Designing a minibinder against a Leptolyngbya boryana protein

The target is the uncharacterized 14.6 kDa protein in the sodA1 3' region of Leptolyngbya boryana.

Target sequence: MQTLAQMDILVVDDDPDTRDLLRFMLEDEGAIVTVAPNAKEALSLLERELPKLLVSDVAMPEMDGFELIGRVRELPKGETLPAIALTAYAREEDRQAALRSGFNDYLTKPVDPLELIRLVQQYCLAFPPDA

Starting binder sequence: STVRITVRFEGDDPEQLRQAVEWILRIARRLGLDVEVRVEGDTVTIEVRGLSPRQATAIAAYVRIIARELGLEVRVEVETD

In silico complex, binder last:
Amino acid sequence: MQTLAQMDILVVDDDPDTRDLLRFMLEDEGAIVTVAPNAKEALSLLERELPKLLVSDVAMPEMDGFELIGRVRELPKGETLPAIALTAYAREEDRQAALRSGFNDYLTKPVDPLELIRLVQQYCLAFPPDA
Amino acid sequence: STVRITVRFEGDDPEQLRQAVEWILRIARRLGLDVEVRVEGDTVTIEVRGLSPRQATAIAAYVRIIARELGLEVRVEVETD
């Protein structure tokens, strides 16, 4: 059963192994996955078309995920785009920083792909697509 | 055709080795894959069988991620069955 059938998801992470893993796990659930290796390419994609959900690493060179989400929240319809942060930092203050930056939720690294799927499902169902 | 992956983790912290095995077992079982684990001193060998090529790419990627995050030495061999 494909629980994410036809859901467009953008995954942003500078680690190619993370991109390969997350693309497979989400596509195995029926999602349409686009990957970006950095925030600059992610913004280029987002400016053309918003996905149903954004999954982004925080710790990226040059433009990090906090800056990326700030830019996303300024895009047309970007203020309501569901977004999940991937973070190496497990401290409570780091979690709160991700939420204050504009992400809706977070996962700590190393990412548990089964937990990622659960969160993605939660946000895709809670934030129905525009008509 | 199916693929077989053999993963060898090495490290001197038994808790990290156990954790790596546990994570690999969780994902392999979710995907319905056959798994065999062998422990020899500071080396753990995990053999995963029955993978599609796409599953093999994903499992190999996850193995490398786990090894880096836990500071384990890892060797991955991929073979077509």

Every structure and binding outcome described here comes from computation, not from experiment.

The thing to know about the first design, with binder substitutions R26→T, L31→F and E79→R, is that it is predicted to interact with the target more weakly than the starting binder. On the binder's first helix, R26 forms a salt bridge with target D112, whereas the short, neutral threonine only grazes target L114. F31 keeps the leucine's contact with target F24 and adds target M25, while position 79, on a strand, makes no lasting contact. The lost charge pair is a plausible cause, but the substitutions are not tested separately. All three are dropped.

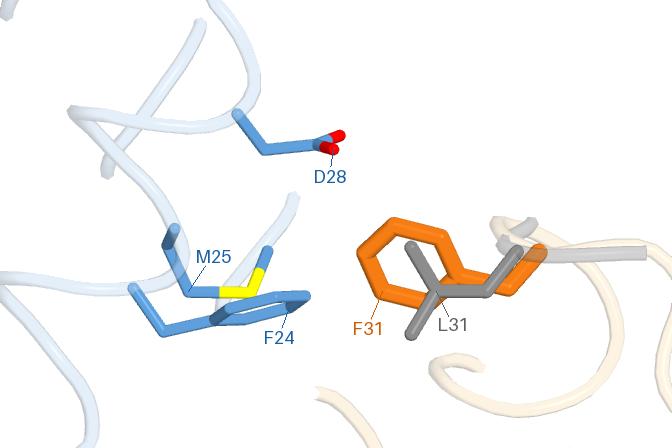
L31→F near target F24, M25 and D28, with the old side chain in gray, the new one in orange and target residues in blue. Dashes in these pictures mark polar contacts in a single prediction; the text follows the consensus of the predictions, so the two can differ.

Combining T57→K and E69→H yields a binder expected to grip the target slightly more firmly than the starting one. Both positions lie on the second helix. T57 rests against target D20, which the lysine hardly reaches, and H69 sits against target P110 as the glutamate does. A ring may suit the nonpolar face of proline better than a carboxylate, though no new contact accounts for the gain. This becomes the best design so far, and both substitutions carry forward.

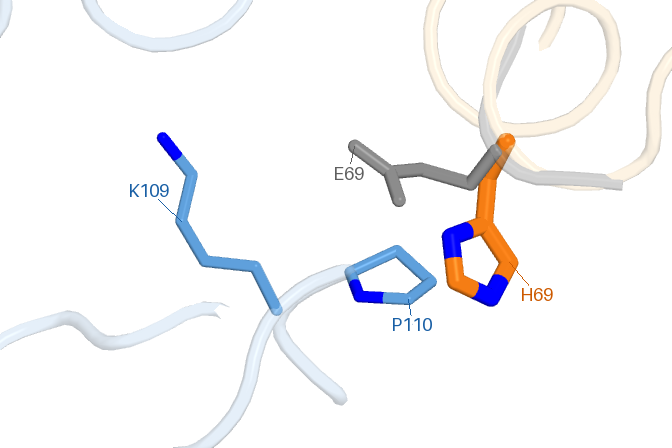
E69→H beside target K109 and P110.

Relative to the best design so far, I66→M with H69→Y makes a poorer predicted binder. Y69 lies against target P110 just as histidine does, and position 66, also on the second helix, has no stable target contact with either side chain. The contacts leave the loss unexplained, and neither substitution is kept.

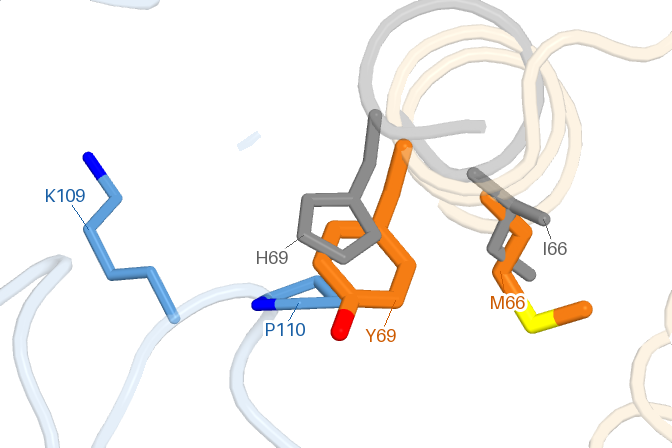
H69→Y and I66→M, with target K109 and P110.

If the binder instead receives Q19→Y and H69→Y, it is expected to bind about as strongly as the best design so far. Position 19, on the first helix, stays out of the interface, and Y69 again meets target P110. Elsewhere, binder W23 and R26 settle against target D112, and binder I66 reaches target P110. Extra contacts in a model need not add up to a better design, and this one is set aside.

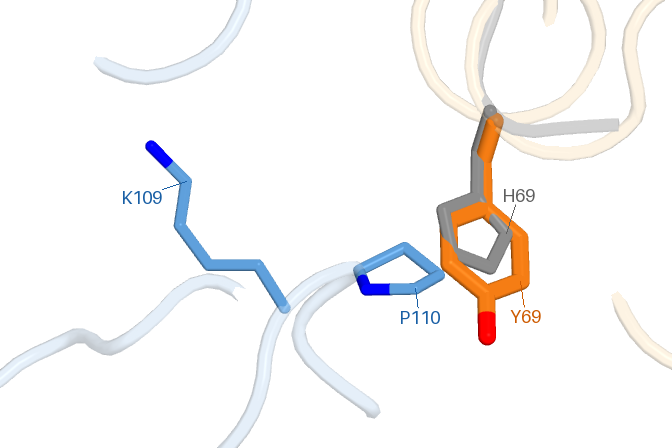
H69→Y next to target K109 and P110.

For W23→F with H69→Y, the model expects binding to hold about level, so the best design so far stands. On the first helix, the smaller phenylalanine ring preserves tryptophan's contact with target P110, which binder Y69 and now I66 also touch. Since H69→Y has been tolerated with two different partners, I66→M looks the likelier source of the earlier loss, though that remains an inference.

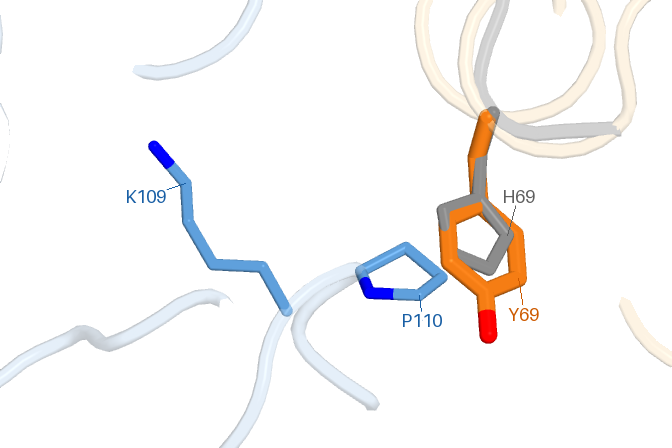
H69→Y shown with target K109 and P110.

What to know about L31→Y paired with H69→Y is that it slightly weakens the predicted interaction, and the pair is discarded. Y69 keeps the contact with target P110. Where binder L31 touches target F24, the tyrosine spreads onto target M25 and D28 as well. Both designs with an aromatic ring at position 31 have lost ground, which suggests that leucine fits this spot better, although each carries other substitutions.

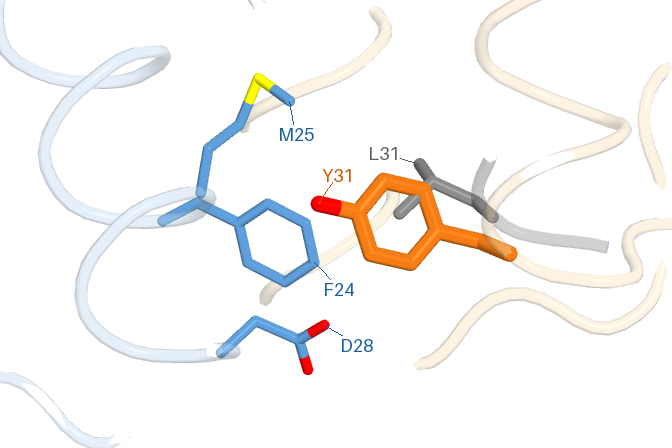
L31→Y beside target F24, M25 and D28.

Introducing I27→L and Y62→W yields a binder predicted to grip about as firmly as the best design so far. On the first helix, leucine covers the same nonpolar target residues as isoleucine, M25 and P113. On the second, Y62 touches target L21 and P113, and the larger tryptophan extends this to the target loop at P110, V111 and D112. Binder K57 also meets target D20 but comes close to target R23, a like charge that might offset some benefit. Neither substitution is adopted here.

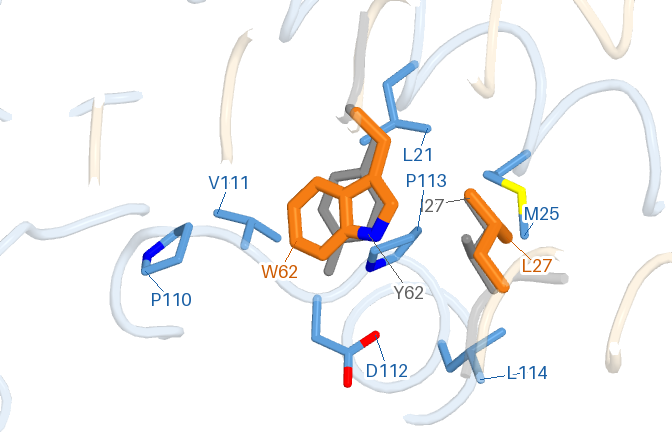
Y62→W and I27→L among target L21, M25 and P110 through L114.

Compared with the best design so far, R30→Y, H69→F and V78→I together make a better predicted binder. On the first helix, R30 forms a salt bridge with target E29 and leans on target L114. Tyrosine retains a polar link to that glutamate through a hydrogen bond, while lying against target P113, L114 and I117, a nonpolar patch that should suit its ring. F69 stays on target P110, and I78, on a strand, is outside the interface. Binder W23 also gains contact with target D112, and binder I66 with target P110. Y30 offers the most visible explanation, but its share cannot be isolated. All three substitutions carry forward.

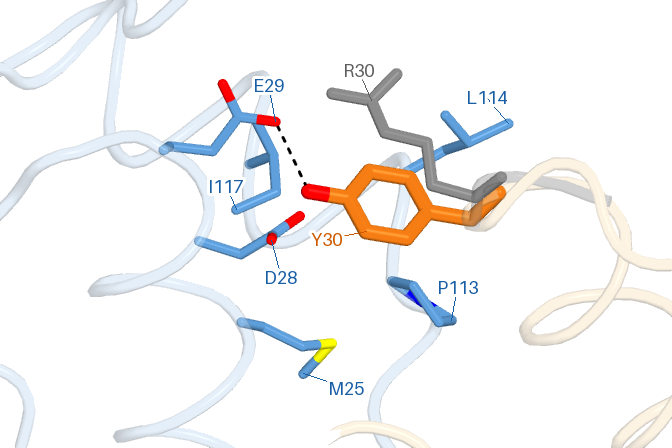
R30→Y with target M25, D28, E29, P113, L114 and I117.

If this new binder takes R29→E, Y62→W and F69→Y, it is predicted to bind about as strongly as before. Position 29, on the first helix, does not engage the target, and Y69 remains on target P110. In the best design so far, Y62 touches target L21 and donates a hydrogen bond to the backbone of target V111. Tryptophan trades that bond for broad contact along target P110 to P113. Binder R26 gains a salt bridge with target E115, but binder Y30 slips off target P113 and I117, among other shifts. These changes may cancel, and the design is not kept.

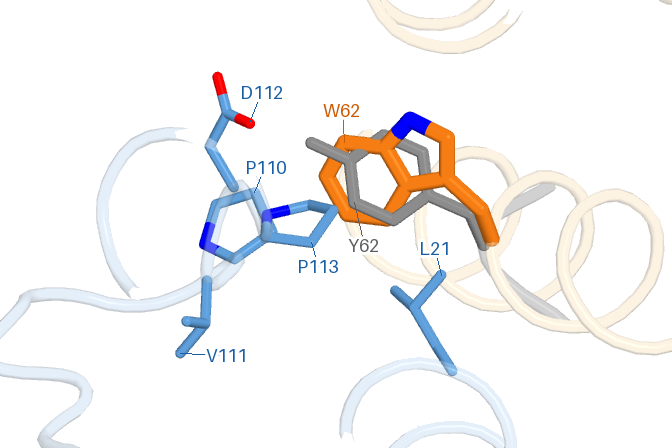
Y62→W beside target L21 and P110 through P113.

For W23→H with F69→Y, the model expects binding to stay roughly where it is. W23 lies against target P110 and D112, while the smaller histidine only skims the proline. Y69 keeps target P110 and adds packing and a hydrogen bond with target K109, but binder Y62 loses its bond to the backbone of target V111. Gains and losses along this loop may balance, and both substitutions are left behind.

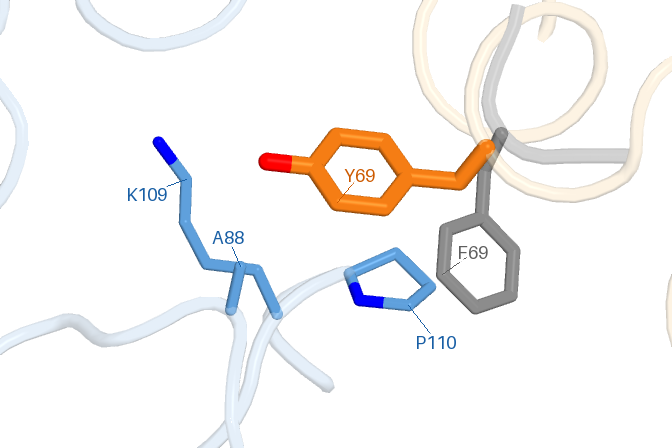
F69→Y near target A88, K109 and P110.

The thing to know about R29→E, V48→I, A60→R and Y62→W is that together they slightly strengthen the predicted interaction. Only position 62 touches the target, where tryptophan again keeps L21 and exchanges the backbone hydrogen bond for contact from P110 to P113. Binder I27 and Y30 gain target M25, and I27 also reaches target L114, while binder W23, Y30 and I66 lose target D112, P113 and P110, respectively. Earlier designs with W62 came out level, so tryptophan cannot simply take the credit. I48 on a strand or R60 on the second helix may help indirectly, but the contacts do not show how. All four enter the best design so far.

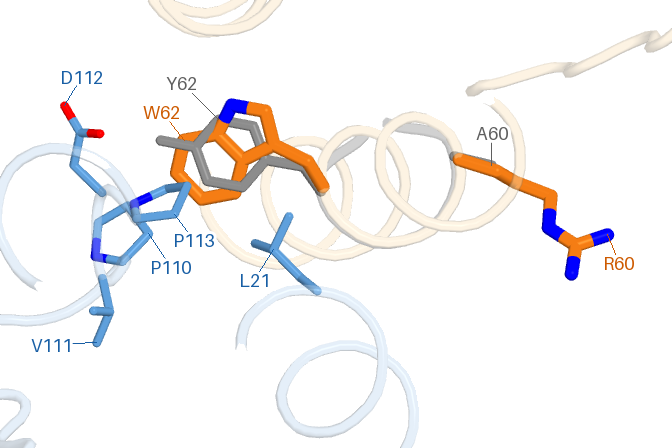
Y62→W and A60→R, with target L21 and P110 through P113.

R54→Y alone yields a binder modelled to hold the target about as firmly as the best design so far. On the second helix, R54 lies against target F24 and forms a salt bridge with target E27. Tyrosine preserves the packing and offers the glutamate a hydrogen bond instead. This suggests that the position can do without a positive charge when both contacts are maintained. Arginine stays.

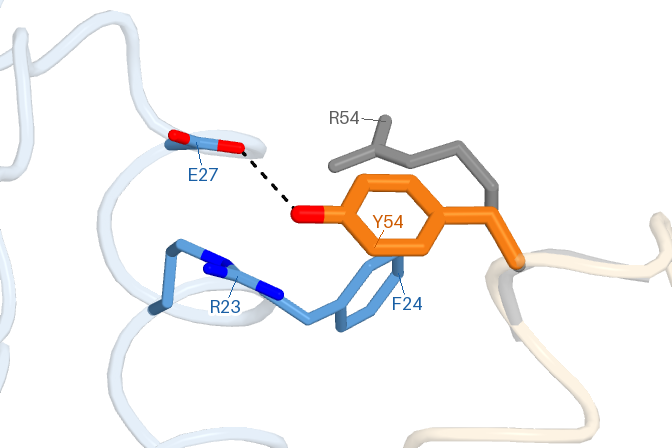
R54→Y beside target R23, F24 and E27.

Relative to the best design so far, R68→V gives a roughly equivalent predicted binder. R68, on the second helix, forms salt bridges with target D15 and D17, and valine gives them up without making any lasting contact of its own. Salt bridges can contribute little when water competes for the charges, which may be the case here. The substitution is not retained.

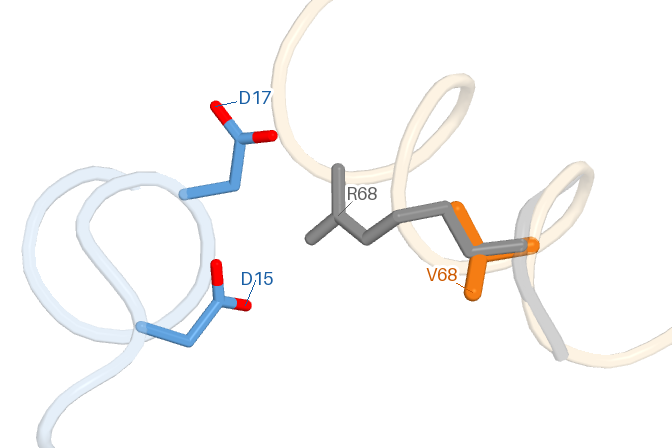
R68→V with target D15 and D17.

For V7→I with T80→E, the model expects binding to remain about the same. Both positions are on binder strands, and neither engages the target before or after, which is consistent with the lack of effect. Neither is carried forward.

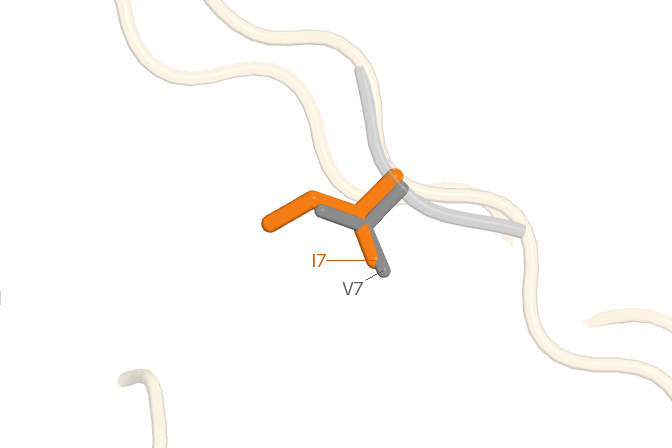
V7→I, with no target residue close enough to be drawn.

The best design overall differs from the start by R29→E, R30→Y, V48→I, T57→K, A60→R, Y62→W, E69→F and V78→I. It is predicted to bind far better than the starting binder, and its interface is modelled with confidence.

Final binder sequence: STVRITVRFEGDDPEQLRQAVEWILRIAEYLGLDVEVRVEGDTVTIEIRGLSPRQAKAIRAWVRIIARFLGLEVRVEIETD

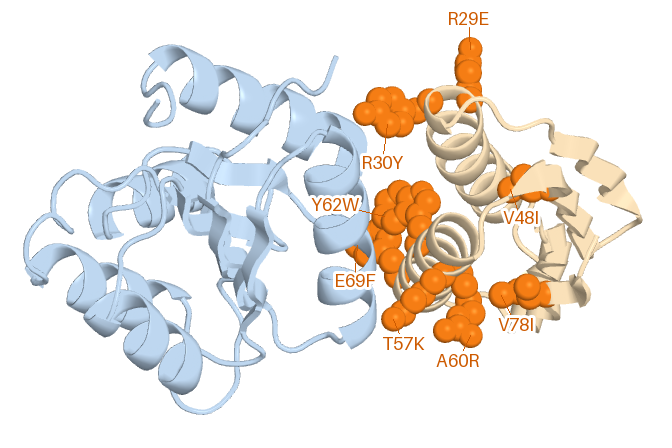
The whole final complex, with the target in pale blue, the binder in pale orange and side chains that differ from the start as orange spheres.

The predictions favor a binder whose two helices cover the target's nonpolar surface with aromatic and aliphatic side chains. The clearest gain comes in the design with tyrosine at 30, which can both lie on target L114 and hydrogen bond to target E29, and phenylalanine at 69, against target P110. Binder position 23 suits tryptophan or phenylalanine on that same proline, and position 62 suits tryptophan or tyrosine between target L21 and the loop around V111. Aliphatic binder residues fill in the rest, with I27 on target M25, L31 and A58 on target F24, and A61 and I65 around target D17, T18 and L21.

Binder arginines 26, 54, 64 and 68 pair with the target's acidic residues, although the charges at 54 and 68 can each be removed with little predicted effect. The predictions argue against threonine at 26, aromatic rings at 31 and methionine at 66, with the caution that each is seen only alongside other substitutions.